How does an antibody grip a surface made mostly of loops, where small residues such as glycine, serine and threonine lie among scattered hydrophobic and charged side chains? That was the problem posed by this site on a fimbrial protein from Enterobacter cancerogenus. All structures and outcomes here were computed rather than measured, so every verdict on binding is a prediction from a modelled interface.

The target: MGEVVFPEMAAPDLMLRGQSARAKLVISLKDCSGPTLKNGLRVTFSGSEEQALPGFLALDSGSTASGFAIGLETLAGTQVMFNRPAGATFALNPGSNELILNAWLQTVSGTRVMPGTFIATATATFEYL

The starting antibody Fv: VH: QVQLQQSRAELARPGASVKMSCKASGYGSTRHFLQWVKQRPGQALEWIGYIVIKYGVTKNNQKFKDKATLTADKSSSTAYMQLSSLTSDDSAVYYCARTGKKDEYWGQGTTLTVSS VL: DIVLTQSPAILSVTPGDSVSLSCRASQSIYDFVHWYQQRSHESPRLLITYASNLQSGIPSRFSGNGSGTDFTLNINSVETEDFGMYFCQQILSFPYTFGGGTKLEIK

Predicted starting complex, target first:
């Protein structure tokens, strides 16, 4: 599955701004064909949800950084909430497709952002419409 | 019980390569960041990089980009560091360390001696 | 890279003395500094996180303070087990550099 690499950002800058710059999540689909293509594709995401930020992905327990969670949005800026049935919808073309979303780091209000290493994991589920 | 067991001391010649290991045991060991640190005799510690065993995700200090290669075998919970093109400057003790929010666990160190 | 300069390089004391070890950063690192102890032939041991947070199991005679560029590790009434090397490490940004160390030795 895909990997999102965030540009390095100092903890004080993230704390001040509340959000990181967006990083792309690219999902590559190959050999798309058949009559279901015309209806599009829904992608939903599941994972450990941040209690203080509903719909955001929590950092894995092995992380040493803290004070933020992972947000996901469409290129149009519509948030894609984790563990929700709505997900994101994409139009498909015959052959190869790239599904692109933006991810960002979202601070938890009232919590200090601590620098360190972090990783977060989620499962993407695909459904033809 | 978290434990990091490092491989035995190594003797090597200049120009050779060596691969040392760090076996991680205990809860969460494959999901935590495992750091590698170099210490030449009587000198400061140098941060080499990290690996997460479960995912093989790495980050290297640019200083060690062409010197150290970090890999892992998740089935054995073991991280590896390969040092290439050895010189006498590579003679050091190498530590692996597991970092957590409020705690840190260190291996016993692997001593590398590079002699002509 | 952020450079950490520790002073003095060597500090010779008698058990019972109180000492302060200095760590100066080449740029502001806020309070994002850790302190380690390393006794002869041992792995490093984490003493203090984020400039001032004493780690569990570390004697209360150890304390840390500072912010910005200047940091201090204090040892009140040095005991014989305290002799060894002390390092600071910045954790603001990669690479997570260490200071050159201060050797605490018996006078």
């Amino acid at each position: 599955m895909g990997e999102v690499v965030f540009p390095e950002m100092a903890a004080p800058d993230l704390m001040l701004r509340g959000q990181s710059a967006r990083a792309k999540l690219v999902i590559s689909l190959k050999d798309c064909s058949g009559p279901t293509l015309k209806n599009g594709l829904r992608v939903t995401f599941s994972g450990s949800e941040e209690q203080a930020l509903p719909g955001f992905l929590a950092l894995d327990s092995g992380s040493t950084a803290s004070g933020f969670a992972i947000g996901l949005e469409t290129l149009a800026g519509t948030q894609v909430m984790f563990n929700r049935p709505a997900g994101a919808t994409f139009a498909l073309n015959p052959g190869s497709n790239e599904l692109i979303l933006n991810a960002w780091l979202q601070t938890v209000s009232g919590t200090r952002v601590m620098p360190g290493t972090f990783i977060a994991t989620a499962t993407a589920t695909f459904e033809y419409l | 019980q978290v434990q990091l067991q490092q491989s035995r001391a190594e003797l090597a010649r200049p120009g050779a390569s060596v691969k040392m290991s760090c076996k991680a045991s205990g809860y969460g060991s494959t999901r935590h960041f495992l750091q590698w640190v170099k210490q030449r005799p009587g000198q400061a510690l140098e941060w080499i990089g990290y690996i997460v065993i479960k995912y093989g995700v790495t980050k290297n200090n640019q200083k060690f980009k062409d010197k150290a290669t970090l890999t892992a075998d998740k089935s054995s919970s073991t991280a590896y560091m390969q040092l290439s093109s050895l010189t006498s400057d590579d003679s050091a003790v190498y530590y692996c360390a597991r970092t957590g929010k409020k705690d840190e666990y260190w291996g016993q160190g692997t001593t590398l001696t590079v002699s002509s | 890279d952020i450079v950490l300069t520790q002073s003095p390089a060597i500090l010779s004391v008698t058990p019972g003395d109180s000492v302060s070890l200095s760590c100066r950063a080449s740029q502001s690192i806020y309070d994002f500094v850790h302190w380690y102890q390393q006794r002869s032939h041992e792995s490093p041991r984490l003493l203090i996180t984020y400039a001032s947070n004493l780690q569990s199991g570390i004697p209360s005679r150890f304390s840390g303070n500072g912010s910005g560029t200047d940091f201090t590790l204090n040892i009140n009434s040095v005991e014989t087990e305290d002799f060894g090397m002390y390092f600071c490490q910045q954790i603001l940004s990669f690479p997570y550099t260490f200071g050159g160390g201060t050797k605490l030795e018996i006078k």

Residues are numbered sequentially along each chain, not by an antibody convention. Those labelled heavy or light belong to the antibody. Each step mutated the best design so far, the incumbent, and was judged against it.

## Step 1: heavy 50 and light 94

For this binder, heavy Tyr50→Leu/light Phe94→Val was predicted to hinder binding severely. Both aromatics, in CDR-H2 and CDR-L3, had rested on target Thr117, and the backbone of light Phe94 had hydrogen-bonded to target Glu8. The variant had no reliable docked structure. Smaller side chains may have left the threonine poorly covered, though neither could be blamed individually.

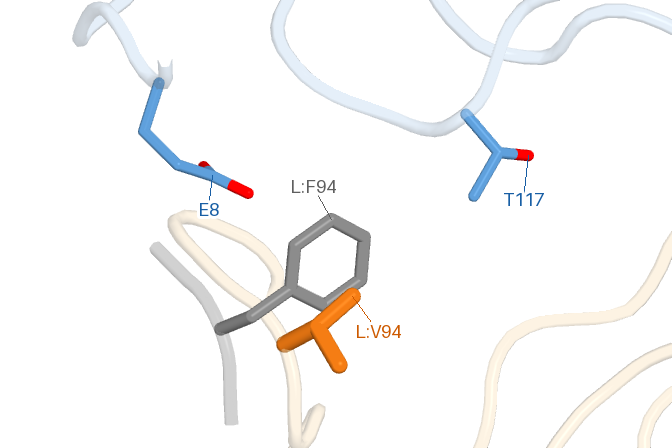
Light Phe94→Val near target Glu8 and Thr117, with the old side chain gray, the new one orange and the target's residues blue. These views use one predicted model apiece and draw its polar contacts as dashes; only those that persist from model to model count as bonds in the text.

## Step 2: heavy 33 and light 30

Introducing heavy Phe33→Leu/light Tyr30→Trp brought a steep decline in predicted binding. Heavy Phe33, in CDR-H1, had lain against target Gly62, Thr117, Phe118 and Ile119, spanning two loop segments, while light Tyr30, in CDR-L1, had met target Pro12. No convincing complex emerged. Leucine may have fitted the phenyl ring's place badly, but the tryptophan could also have contributed.

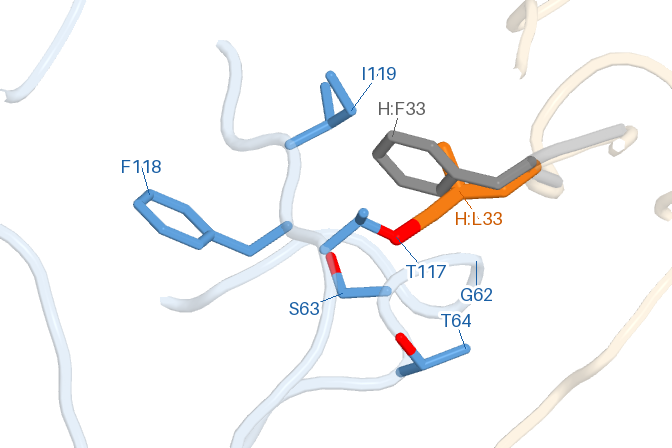
Heavy Phe33→Leu with target Gly62 to Thr64 and Thr117 to Ile119.

## Step 3: heavy 100 and light 31

Under heavy Gly100→Ser/light Asp31→Trp, predicted affinity went down sharply. The CDR-H3 glycine had only grazed target Thr64, whereas the CDR-L1 aspartate had formed a salt bridge with target Arg112. The variant could not be placed with confidence. Tryptophan cannot supply that negative charge, and serine may have constrained a loop that needed glycine's freedom.

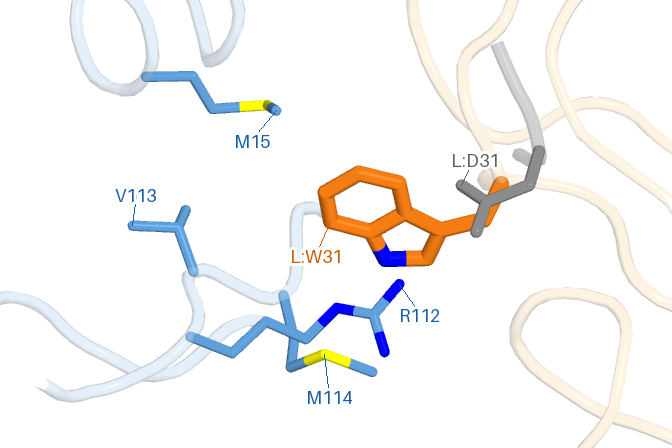
Light Asp31→Trp beside target Met15, Arg112, Val113 and Met114.

## Step 4: light 32

The light Phe32→Tyr variant was predicted to bind far less strongly than the incumbent. This CDR-L1 ring had nestled against target Ala11, Pro12, Arg112 and Pro115. One added hydroxyl left the model without a dependable binding mode, suggesting a snug, largely nonpolar site with no room or partner for it.

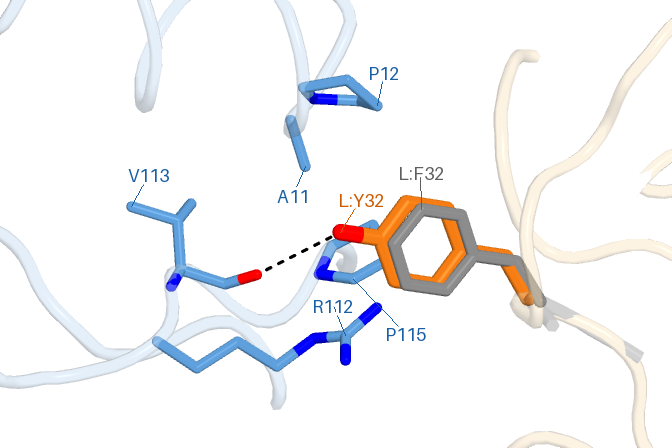
Light Phe32→Tyr among target Ala11, Pro12, Arg112 and Pro115.

## Step 5: light 32 and 92

Light Phe32→Met/Leu92→Met greatly hindered modelled binding. The phenylalanine and the CDR-L3 leucine had shared target Pro12, and the methionines yielded no trustworthy arrangement. Flat rings stack well on prolines, so flexible chains may have been poor substitutes despite being hydrophobic.

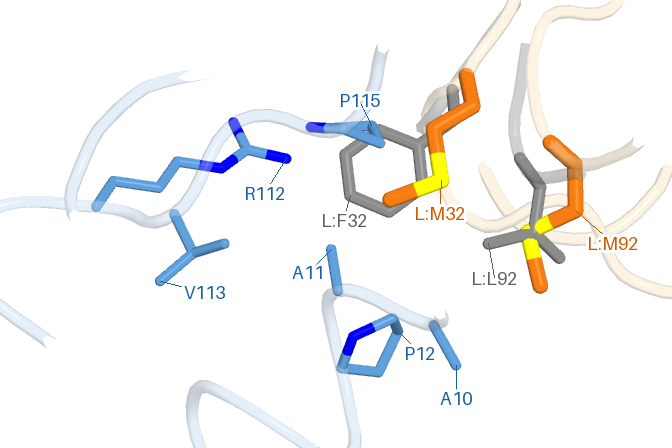
Light Phe32→Met/Leu92→Met near target Ala11, Pro12, Arg112 and Pro115.

## Step 6: heavy 33 and light 94

With heavy Phe33→Trp/light Phe94→Tyr came a large decline in predicted binding. Both original rings had touched target Thr117, and with both enlarged, the docking became uncertain. Crowding was a plausible cause, from either mutation or both.

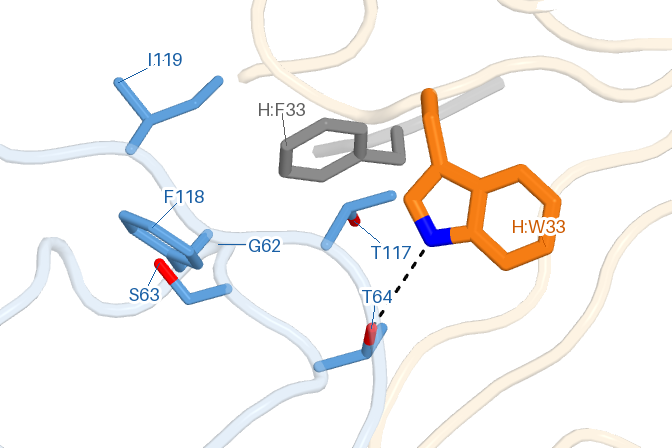
Heavy Phe33→Trp with target Gly62 to Thr64 and Thr117 to Ile119.

## Step 7: heavy 33

Under heavy Phe33→Tyr, expected affinity fell a long way. The ring's seat between target Gly62 and the Thr117 to Ile119 stretch gave way to no credible complex. Here the position was tested alone. Together with the leucine and tryptophan variants, this suggested a site closely matched to an unsubstituted phenyl ring.

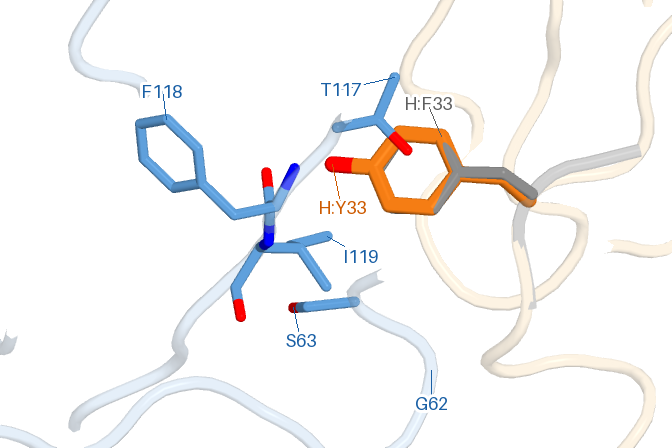
Heavy Phe33→Tyr beside target Gly62, Ser63, Thr117, Phe118 and Ile119.

## Step 8: light 30

The light Tyr30→Asp variant was predicted to bind about as strongly as the incumbent. The tyrosine had leaned on target Pro12, while the aspartate merely brushed Pro12 and Arg112, forming no salt bridge. That ring was apparently dispensable. With no clear gain, the starting design remained the incumbent.

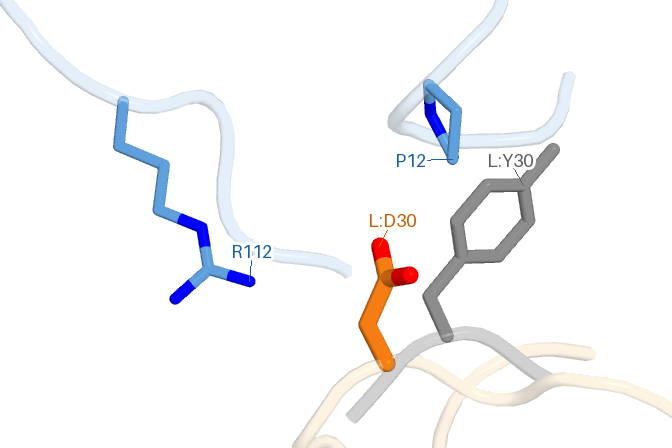
Light Tyr30→Asp near target Pro12 and Arg112.

## Step 9: light 96

For this binder, light Tyr96→Lys helped predicted binding. The CDR-L3 tyrosine had skimmed target Gly116 and Thr117, and the lysine made no lasting contact. Elsewhere, heavy Lys101 in CDR-H3 gained a hydrogen bond to the backbone of target Ser63. The benefit may have been indirect, through a resettling of the loops, though the contacts did not show how. This variant became the incumbent.

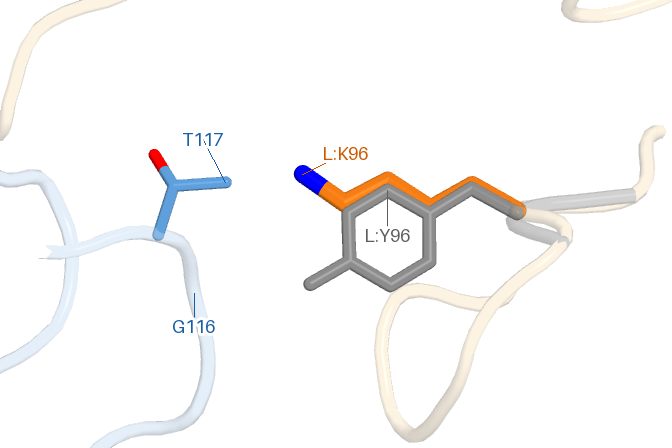
Light Tyr96→Lys near target Gly116 and Thr117.

## Step 10: heavy 31 and 33, light 31

Introducing heavy Arg31→Ser/heavy Phe33→Leu/light Asp31→Gly produced a major decline in computed binding. The CDR-H1 arginine had scarcely reached target Gly62, but the other mutations removed the ring beside target Phe118 and the charge paired with target Arg112. No reliable complex was found. Those two losses were the likelier causes, although neither was isolated.

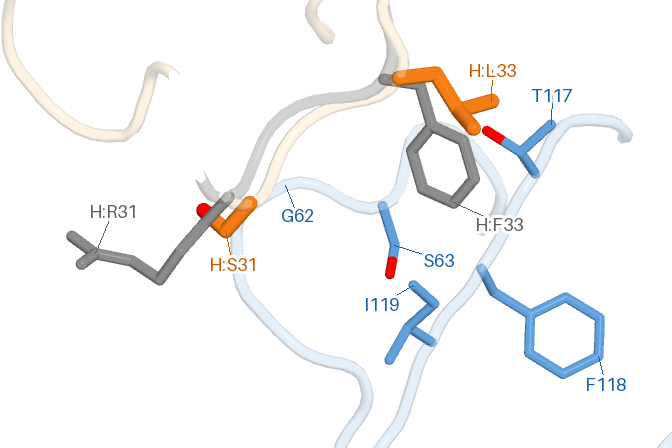
Heavy Phe33→Leu/Arg31→Ser, laid onto the earlier design's pose, with target Gly62, Ser63 and Thr117 to Ile119.

## Step 11: heavy 32 and 101, light 30

Under heavy His32→Tyr/heavy Lys101→Arg/light Tyr30→Lys, predicted affinity went up. Heavy Tyr32 sat on target Gly62 as the histidine had. Heavy Arg101 kept the lysine's packing on target Ser63 and Thr64 and its bond to the Ser63 backbone, and added a hydrogen bond to the Ala65 backbone. A guanidinium group, with its spread of donors, is well suited to bridging a loop's carbonyls. Light Lys30 left target Pro12 and only glanced off Met15 and Arg112.

The wider interface shifted too. Heavy Tyr50 now packed against and hydrogen-bonded to target Glu8, and heavy Tyr55 hydrogen-bonded to target Glu3. Light Phe32 and Leu92 lost target Pro12, and light Phe94 lost its backbone bond to Glu8. No single mutation could take the credit, and all three were carried forward.

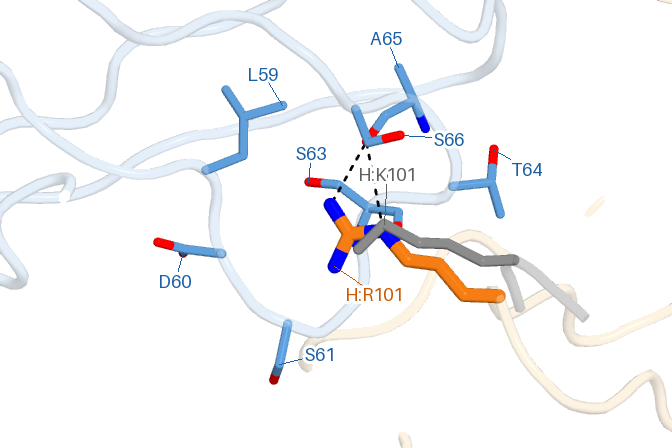
Heavy Lys101→Arg against the target loop from Leu59 to Ser66, including Ser63 and Ala65.

## Step 12: heavy 50

The heavy Tyr50→Phe variant was predicted to bind much less strongly than the incumbent. The ring stayed on target Thr117, but both the hydrogen bond and the packing with target Glu8 disappeared. Since only the hydroxyl had been removed, its pairing with the carboxylate appeared to be an important anchor.

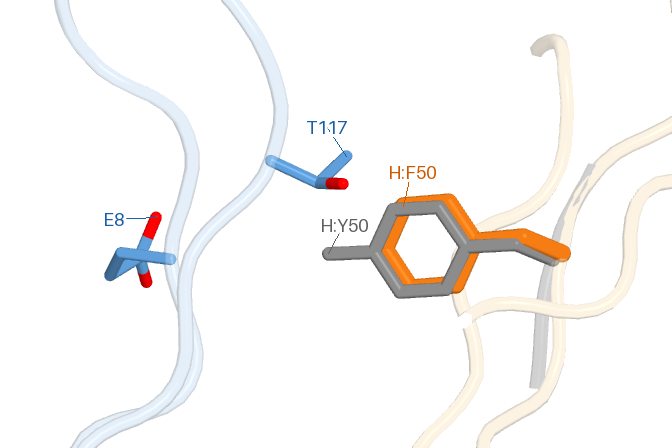
Heavy Tyr50→Phe with target Glu8 and Thr117.

## Step 13: heavy 99

Heavy Thr99→Ser was essentially binding-neutral in the model. The CDR-H3 threonine had made faint contact with target Gly62 and Thr64, and the serine kept only the touch on Thr64. The methyl group seemed to contribute little, and the incumbent stood.

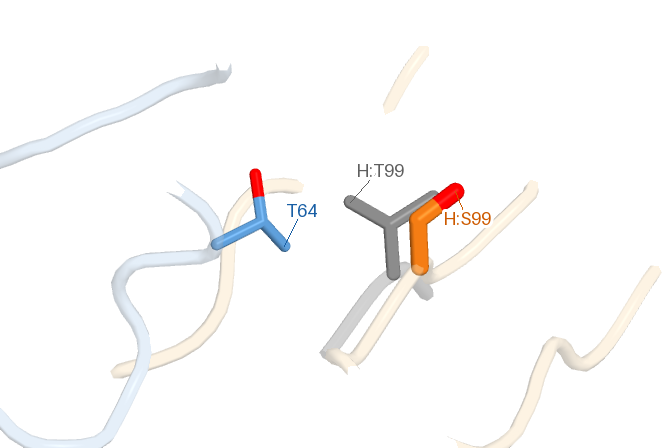
Heavy Thr99→Ser near target Thr64.

## Step 14: heavy 55 and light 31

Introducing heavy Tyr55→Phe/light Asp31→Glu gave a decline in predicted binding. The CDR-H2 ring still covered target Val5, Ile119 and Thr121, but lost its hydrogen bond and packing with target Glu3. The longer glutamate kept the salt bridge to target Arg112 and packed against that residue, while light Phe32 lost its own contact with it. Either the missing hydroxyl or this rearrangement could have explained the cost.

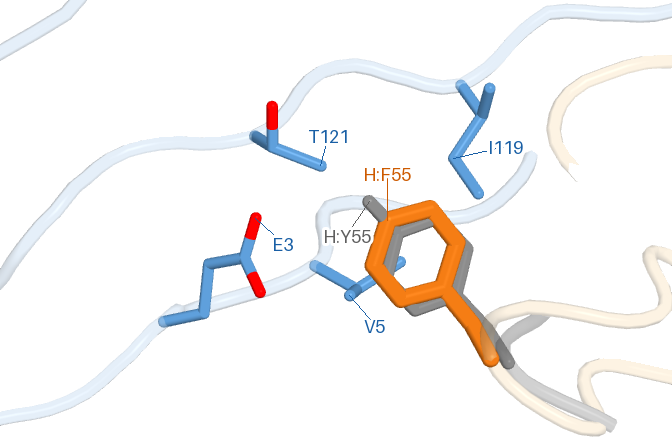
Heavy Tyr55→Phe with target Glu3, Val5, Ile119 and Thr121.

## Step 15: heavy 31 and 59

Under heavy Arg31→Lys/Lys59→Arg, modelled affinity rose. Where heavy Arg31 had hardly met target Gly62, the lysine hydrogen-bonded to target Ser61. In CDR-H2, heavy Arg59 turned a marginal contact with target Glu8 into a salt bridge, while light Phe94 stopped packing on that glutamate. Both swaps preserved charge, so reach and geometry probably made the difference, in unknown shares. The pair joined the incumbent.

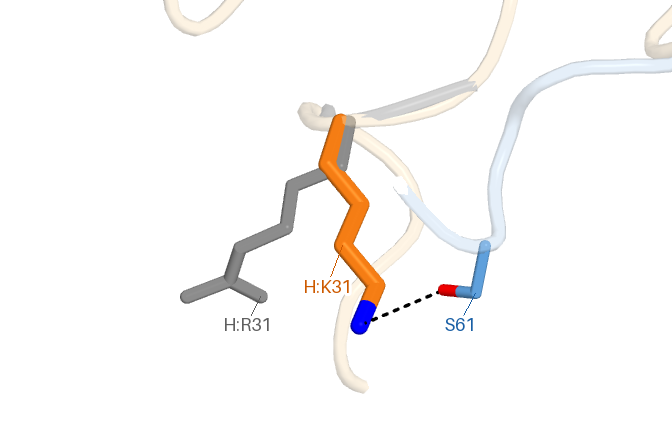
Heavy Arg31→Lys beside target Ser61.

## Step 16: heavy 101

The heavy Arg101→Trp variant was expected to bind far less strongly than the incumbent. Arginine had bonded to the backbone of target Ser63 and Ala65, and tryptophan gave no secure docking. A bulky, uncharged indole presumably could not engage this loop as the slender, cationic lysine and arginine had.

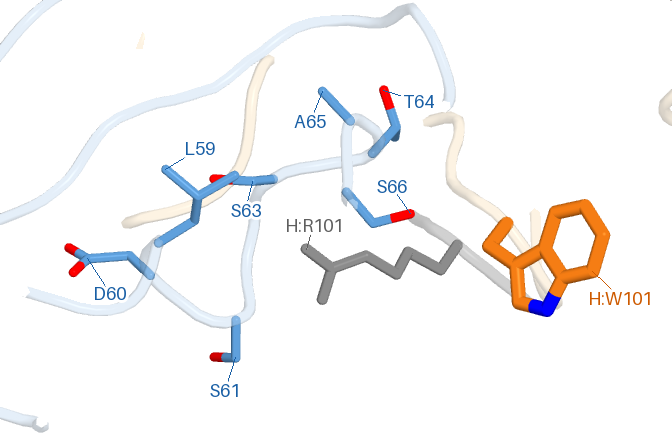
Heavy Arg101→Trp, laid onto the earlier design's pose, with the target loop from Leu59 to Ser66.

## What the target wanted

The best design came from step 15 and carried heavy Arg31→Lys/His32→Tyr/Lys59→Arg/Lys101→Arg with light Tyr30→Lys/Tyr96→Lys. It was predicted to bind far better than the start, with moderate confidence in its interface.

Its sequence: VH: QVQLQQSRAELARPGASVKMSCKASGYGSTKYFLQWVKQRPGQALEWIGYIVIKYGVTRNNQKFKDKATLTADKSSSTAYMQLSSLTSDDSAVYYCARTGRKDEYWGQGTTLTVSS VL: DIVLTQSPAILSVTPGDSVSLSCRASQSIKDFVHWYQQRSHESPRLLITYASNLQSGIPSRFSGNGSGTDFTLNINSVETEDFGMYFCQQILSFPKTFGGGTKLEIK

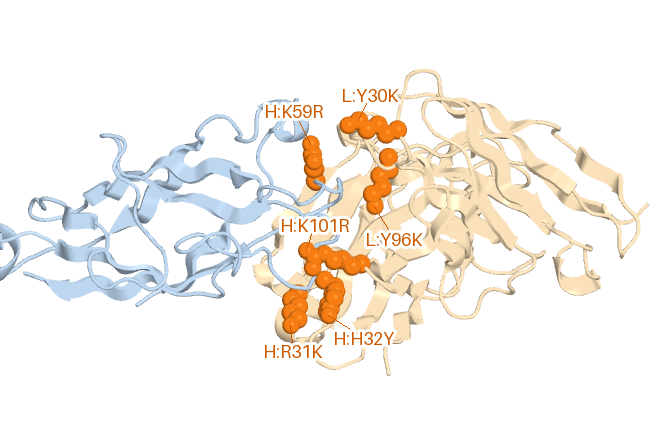
The final complex, with the target pale blue, the antibody pale orange and side chains that differ from the start as orange spheres.

The predictions favored plain phenyl rings at heavy 33, against target Gly62 and Thr117 to Ile119, and at light 32, finally against target Met15, Arg112, Met114 and Pro115. Heavy Tyr32 and Val57 and light Tyr50 and Ile91 filled out the packing.

Around those rings, they favored well-placed polar partners: heavy Tyr50 and Arg59 for target Glu8, heavy Arg101 for the target backbone at Ser63 and Ala65, heavy Lys31 for target Ser61, and light Asp31 for target Arg112. Tyrosine remained the choice at heavy 55, although its bond to target Glu3 was absent from the final model. Light 30 and heavy 99 tolerated change, and light 96 did better as lysine than as tyrosine.

The predictions argued against adding a hydroxyl at heavy 33 or light 32, removing the one at heavy 50, or putting tryptophan at heavy 101. Less certainly, since these were tried only in combination, they disfavored resizing the rings around target Thr117 or giving up the negative charge at light 31.